How does a small helical protein grip a surface that is largely polar? On this target, an ArsR family transcriptional regulator, the site mixes serines, glutamines and positively charged side chains with scattered hydrophobic ones, and polar groups give up their water reluctantly. All structures here, and all effects on binding, are computed rather than measured.

Target sequence: MLETFQKELELYESNAELLKVLAHPVRLCIVKGLIERGPSNVSTMYTGLNMPQSTISQHLAKLKSAKIVSSERKGLEIYYKVENETIIQLVRVLLG

Starting binder, 94 residues: GFISVDDVKEMVKRKEEAAENEDDKEIFRIARKVLEKIRSSGLDGVAAKYIKAFFSFIFDRYFEAKFEGNLNDDDIIEEGFEALKEVTEEAKNQ

Modelled complex:
Amino acid sequence: MLETFQKELELYESNAELLKVLAHPVRLCIVKGLIERGPSNVSTMYTGLNMPQSTISQHLAKLKSAKIVSSERKGLEIYYKVENETIIQLVRVLLG
Amino acid sequence: GFISVDDVKEMVKRKEEAAENEDDKEIFRIARKVLEKIRSSGLDGVAAKYIKAFFSFIFDRYFEAKFEGNLNDDDIIEEGFEALKEVTEEAKNQ
């Protein structure tokens, strides 16, 4: 009984953290854009969002740490993408 | 084309001086250190088409490391040096 509750508590904590990271208008916009357009680098996002590069990079670091996005480096290029189906469905429910 | 390492270093120095926050100043300092390492390696030019990607790489790596609590400027400098040198040499072979 107590061990089952502790295991379920960890599940709730990890999903609560995921929701907490998504609870930001810029991060939601980034994630939606990656879902719709596919893998993108920061320079593409910077131009599309009209925001400072340091701001975009900070948001991407948080999204990556929370495993909402992943990245692949090709030389100096870093491409970010969303592959987590739960995130894709959640964002589509919220933002269409 | 190719752009003079000294020209890019001057641009970076100006951005470092104009930076409005400490993170941006540190990022441009790291970029300057990478370019110093490129110059010391015997290269006097870098592939111009990769300059924007180079800065994006430094920004992304810096904030990733800072958020994870393992920021080490020397690691980022070495990674940036190796990557920028590689793409510059590749561009010369084309």

The binder's helix 3 supplies most of the starting interface, lying against both a target helix and the neighboring strands and loop around target Leu76. Each round makes one substitution in the running best, which is replaced only by a variant that ranks higher.

## Round 1: F59R

Can arginine replace the binder's Phe59 on helix 3?

Prediction: F59R leaves modelled binding about the same. The ring rests against target Gln53 and Ser54, while arginine keeps only Gln53. Its long stem may supply enough of the packing.

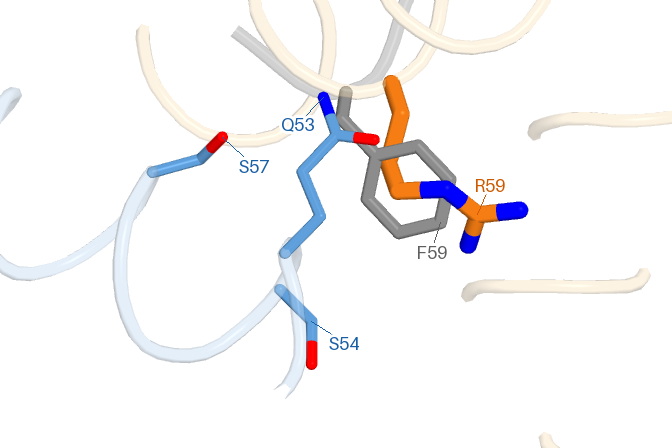
F59R beside target Gln53, Ser54 and Ser57, with the old side chain gray, the new one orange and target residues blue. In every panel, a dashed line is a polar contact in that particular model; the discussion ignores those that don't recur across predictions.

## Round 2: F63Y

What does adding a hydroxyl do to the binder's Phe63, one turn along?

Prediction: The calculation is indifferent to F63Y. Both rings lie against target Ser54, Ser57 and Gln58, and the hydroxyl finds no new partner.

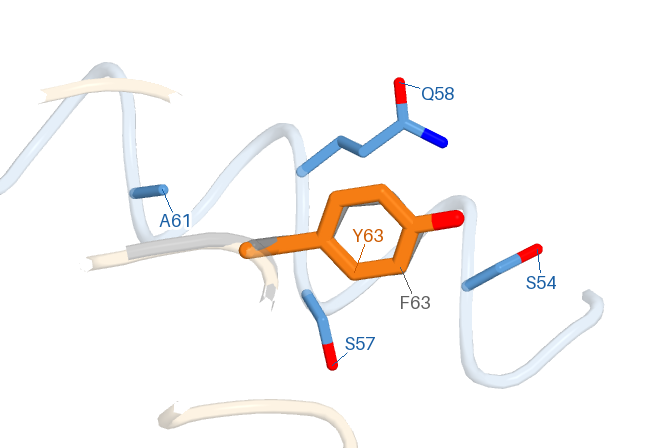
F63Y with target Ser54, Ser57, Gln58 and Ala61.

## Round 3: V87M

What about lengthening the binder's Val87, on helix 4, to methionine?

Prediction: V87M makes little difference to computed binding. Valine only grazes target Leu76, whereas methionine settles against Gly75 and Leu76, so fuller contact need not bring an advantage.

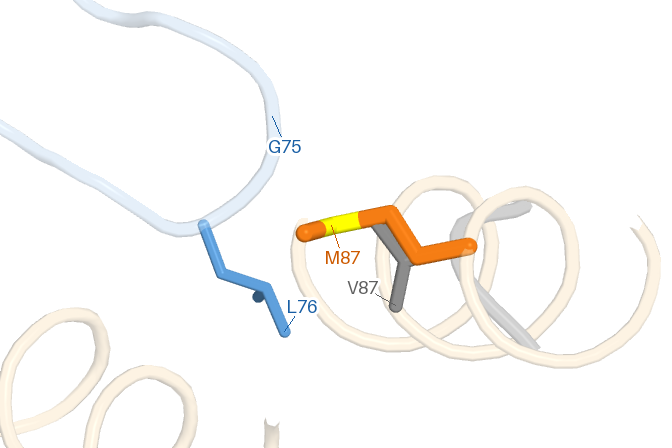
V87M beside target Gly75 and Leu76.

## Round 4: F63L

Can leucine stand in for the binder's Phe63?

Prediction: F63L is predicted to impair binding severely. Without the ring that lies on target Ser54, Ser57 and Gln58, the binder cannot be placed reliably. Hydrophobicity alone seems insufficient here.

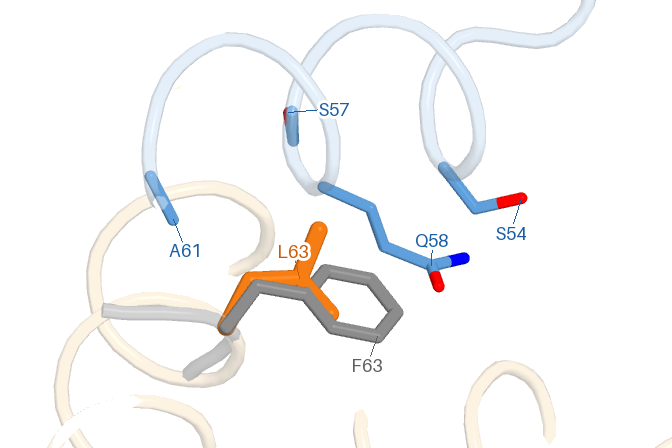
F63L laid onto the earlier design's pose, with target Ser54, Ser57, Gln58 and Ala61.

## Round 5: F63N

Does polar asparagine suit binder position 63?

Prediction: F63N is disfavored by the calculation. An amide could in principle hydrogen-bond to the target serines and glutamine under the ring, but no dependable arrangement of the complex emerges.

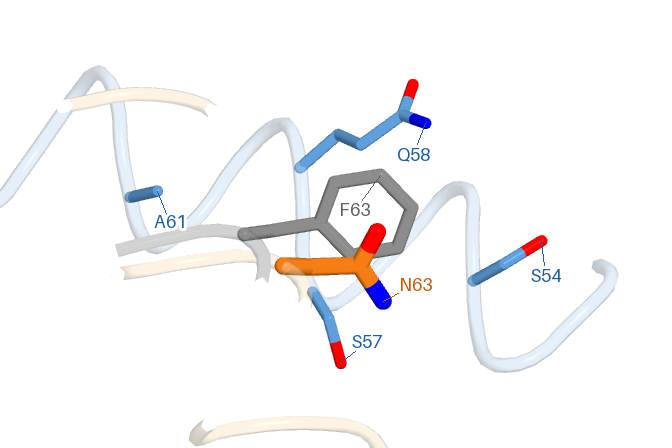
F63N near target Ser54, Ser57, Gln58 and Ala61.

## Round 6: R61D

What follows from reversing the charge of the binder's Arg61 on helix 3?

Prediction: Expected binding holds steady with R61D. Arginine has no consistent partner, while aspartate forms a salt bridge with target Arg73. Binder Asp60 also pairs with Arg73 but loses its hydrogen bond to target Ser57, perhaps offsetting the gain.

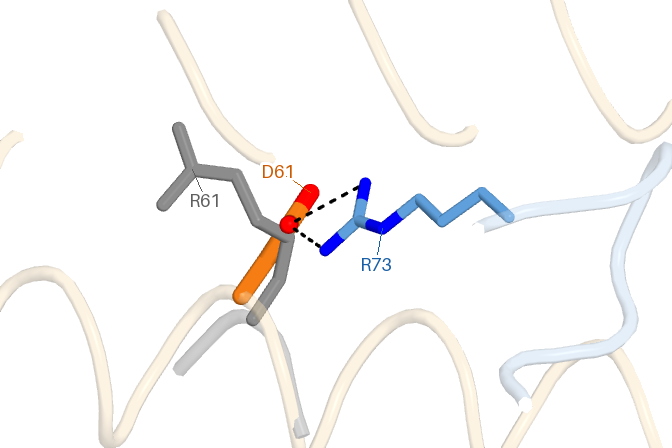
R61D with target Arg73.

## Round 7: F63T

How does threonine fare at binder position 63?

Prediction: F63T is predicted to diminish binding. The binder's placement becomes uncertain, plausibly because this short, branched side chain cannot cover target Ser54, Ser57 and Gln58 as the ring does.

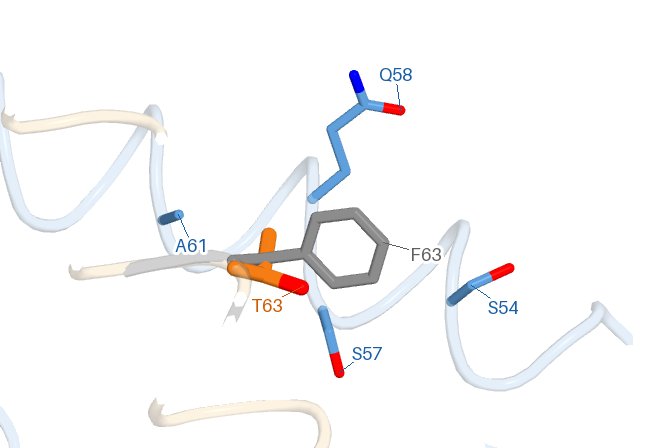
F63T beside target Ser54, Ser57, Gln58 and Ala61.

## Round 8: S56D

What happens when the binder's Ser56, on helix 3, becomes aspartate?

Prediction: S56D is predicted to improve binding greatly. Aspartate preserves serine's hydrogen bond to target Gln53 and adds packing against Val42. Nearby, binder Asp60 trades its hydrogen bond to target Ser57 for salt bridges with Lys64 and Arg73. Extra reach and negative charge may both suit this basic site. The variant becomes the running best.

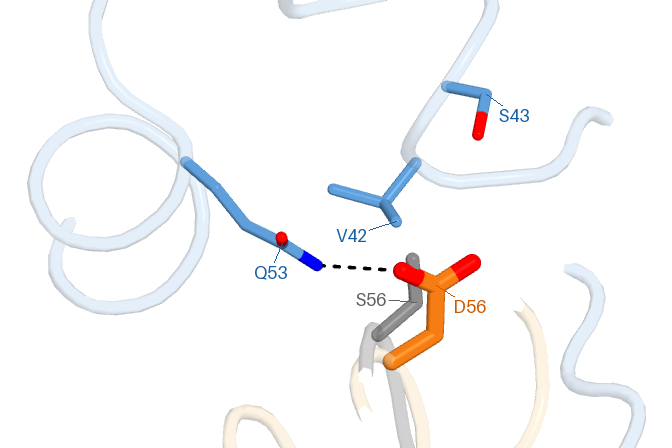
S56D with target Val42, Ser43 and Gln53.

## Round 9: F59Y

With Asp56 in place, how does tyrosine compare with the binder's Phe59?

Prediction: F59Y is neither favored nor disfavored by the calculation. Tyrosine retains the ring's packing against target Gln53 and Ser54, and its hydroxyl appears to add little.

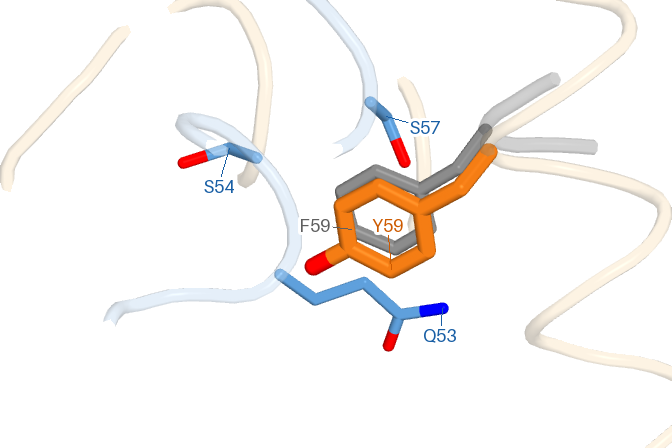
F59Y near target Gln53, Ser54 and Ser57.

## Round 10: F63Q

Can glutamine, a longer amide, serve at binder position 63?

Prediction: The calculation strongly disfavors F63Q. Glutamine reaches target Ser57 and Gln58 but misses Ser54. Binder Asp56 also shifts from target Val42 to Tyr46, and binder Asp60 loses its salt bridge to target Lys64, suggesting a disturbance along the helix.

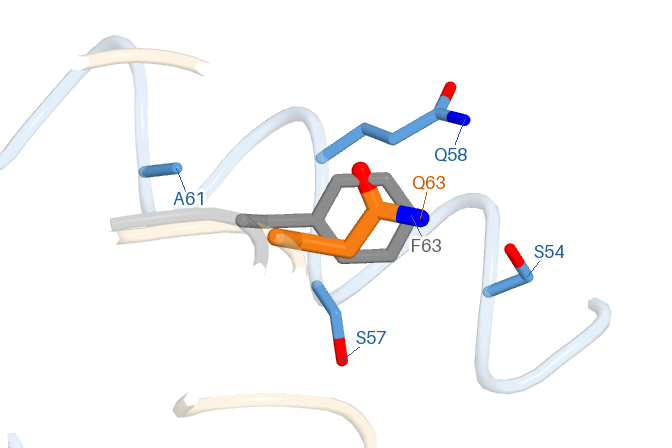
F63Q with target Ser54, Ser57, Gln58 and Ala61.

## Round 11: F59M

What does flexible methionine do in place of the binder's Phe59?

Prediction: F59M is predicted to diminish binding sharply. Methionine still meets target Gln53 and Ser54, so its own contacts do not explain the drop. The cost may be indirect: binder Asp56 leaves target Val42, and binder Asp60 gives up its salt bridge to target Lys64.

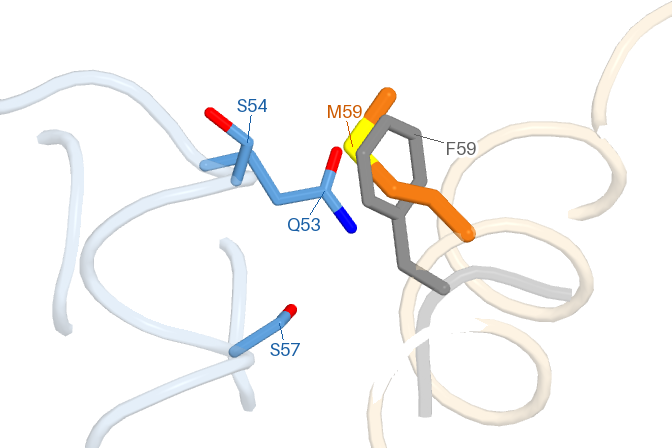
F59M beside target Gln53, Ser54 and Ser57.

## Round 12: F63E

How does negatively charged glutamate fare at binder position 63?

Prediction: F63E is heavily disfavored by the calculation. Like glutamine, it keeps target Ser57 and Gln58 and loses Ser54, while binder Asp60 forfeits its salt bridges. Negative charge apparently cannot compensate for a broad, flat ring.

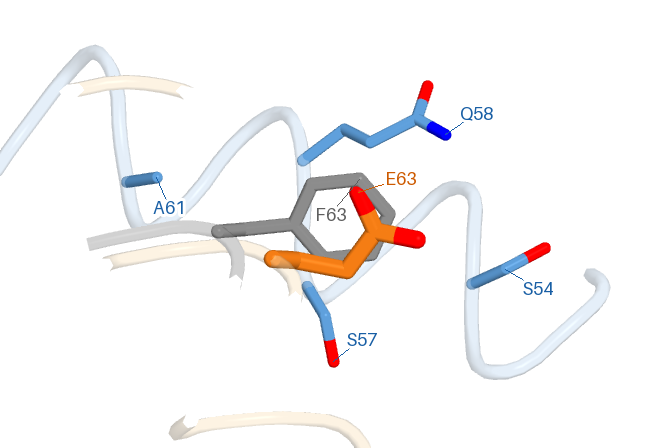
F63E near target Ser54, Ser57, Gln58 and Ala61.

## Round 13: A83Y

What if the binder's Ala83, on helix 4, grows into tyrosine?

Prediction: A83Y is predicted to impair binding. Tyrosine keeps alanine's contact with target Leu76, hydrogen-bonds to that residue's backbone and reaches Arg73. However, binder Ala53, Phe54 and Phe57 all lose Leu76, as though the bulk pushes the loop away from helix 3.

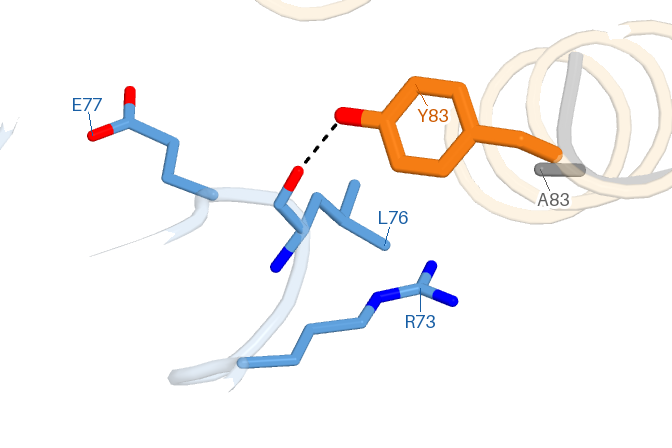
A83Y with target Arg73, Leu76 and Glu77.

## Round 14: F67V

Can the smaller valine replace the binder's Phe67, late in helix 3?

Prediction: F67V is predicted to boost binding. In the running best the ring touches target Lys62, whereas valine meets both Ala61 and Lys62. A compact side chain may fit this part of the target helix more snugly. F67V joins S56D in the running best.

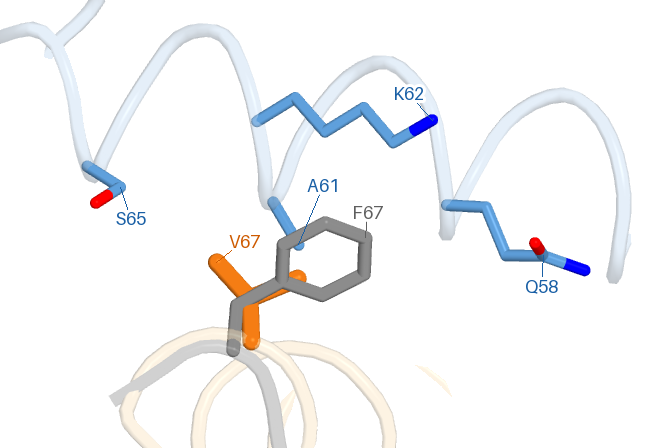
F67V beside target Gln58, Ala61, Lys62 and Ser65.

## Round 15: D60V

What comes of exchanging the binder's Asp60, on helix 3, for valine?

Prediction: Modelled binding is essentially unchanged by D60V. The salt bridge to target Lys64 and hydrogen bond to Tyr80 disappear, but valine keeps Ile78 and adds Val42. Binder Glu64 takes over hydrogen bonding to target Tyr80, which may help balance the exchange.

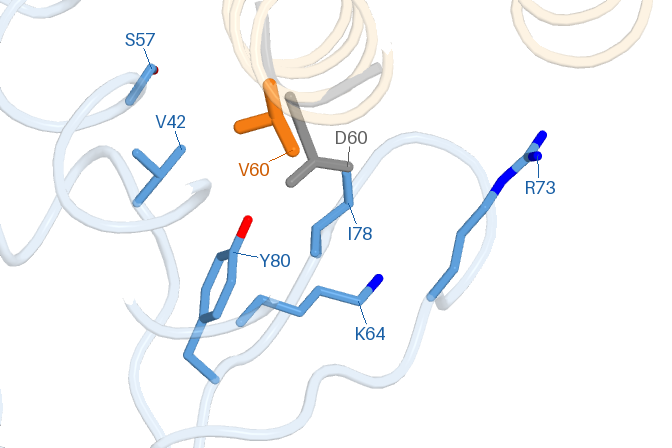
D60V among target Val42, Ser57, Lys64, Arg73, Ile78 and Tyr80.

## Round 16: F57R

How does arginine compare with the binder's Phe57 on helix 3?

Prediction: The calculation rates F57R about level with the running best. Phenylalanine leans on target Arg73 and Leu76. Arginine lies against Leu76 and Ile78 and hydrogen-bonds to the Gly75 backbone, but repulsion from target Arg73 may cancel those gains.

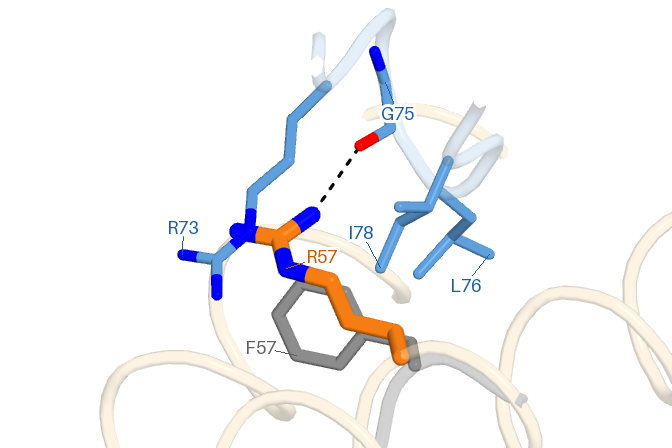
F57R with target Arg73, Gly75, Leu76 and Ile78.

## Round 17: F28Y

Does a hydroxyl matter on the binder's Phe28, in helix 2?

Prediction: F28Y has no appreciable effect on computed binding. Neither ring makes lasting contact with the target, and shifts around binder Lys52 and Asp60 bring no net advantage.

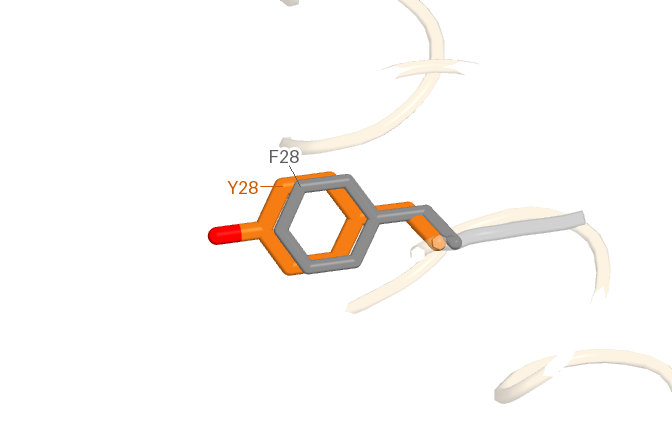
F28Y, with no target residue close enough to be drawn.

## What the target wants

The best design overall carries S56D+F67V and is predicted to bind far better than the start.

Final sequence: GFISVDDVKEMVKRKEEAAENEDDKEIFRIARKVLEKIRSSGLDGVAAKYIKAFFDFIFDRYFEAKVEGNLNDDDIIEEGFEALKEVTEEAKNQ

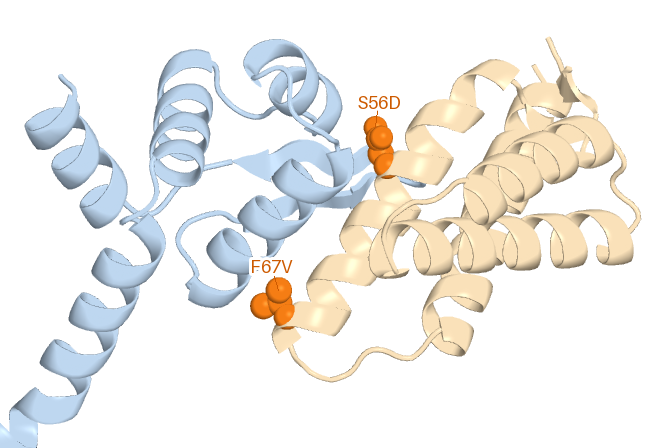
The whole final complex, with the target pale blue, the binder pale orange and the S56D+F67V side chains as orange spheres.

The predictions favor an interface carried by the binder's helix 3. Position 63 needs an aromatic ring, phenylalanine or tyrosine, across target Ser54, Ser57 and Gln58. Aspartate is preferred to serine at binder position 56, beside target Val42 and Gln53, and valine to phenylalanine at 67, against target Ala61 and Lys62. At binder position 83, small alanine seems to let Ala53, Phe54 and Phe57 gather around target Leu76.

Other binder positions allow more choice: 60 accepts aspartate or valine, and 57 phenylalanine or arginine. Position 59 takes phenylalanine or tyrosine, and also arginine in the starting design. The predictions argue against methionine at 59, bulky tyrosine at 83 and, most consistently, giving up the ring at 63.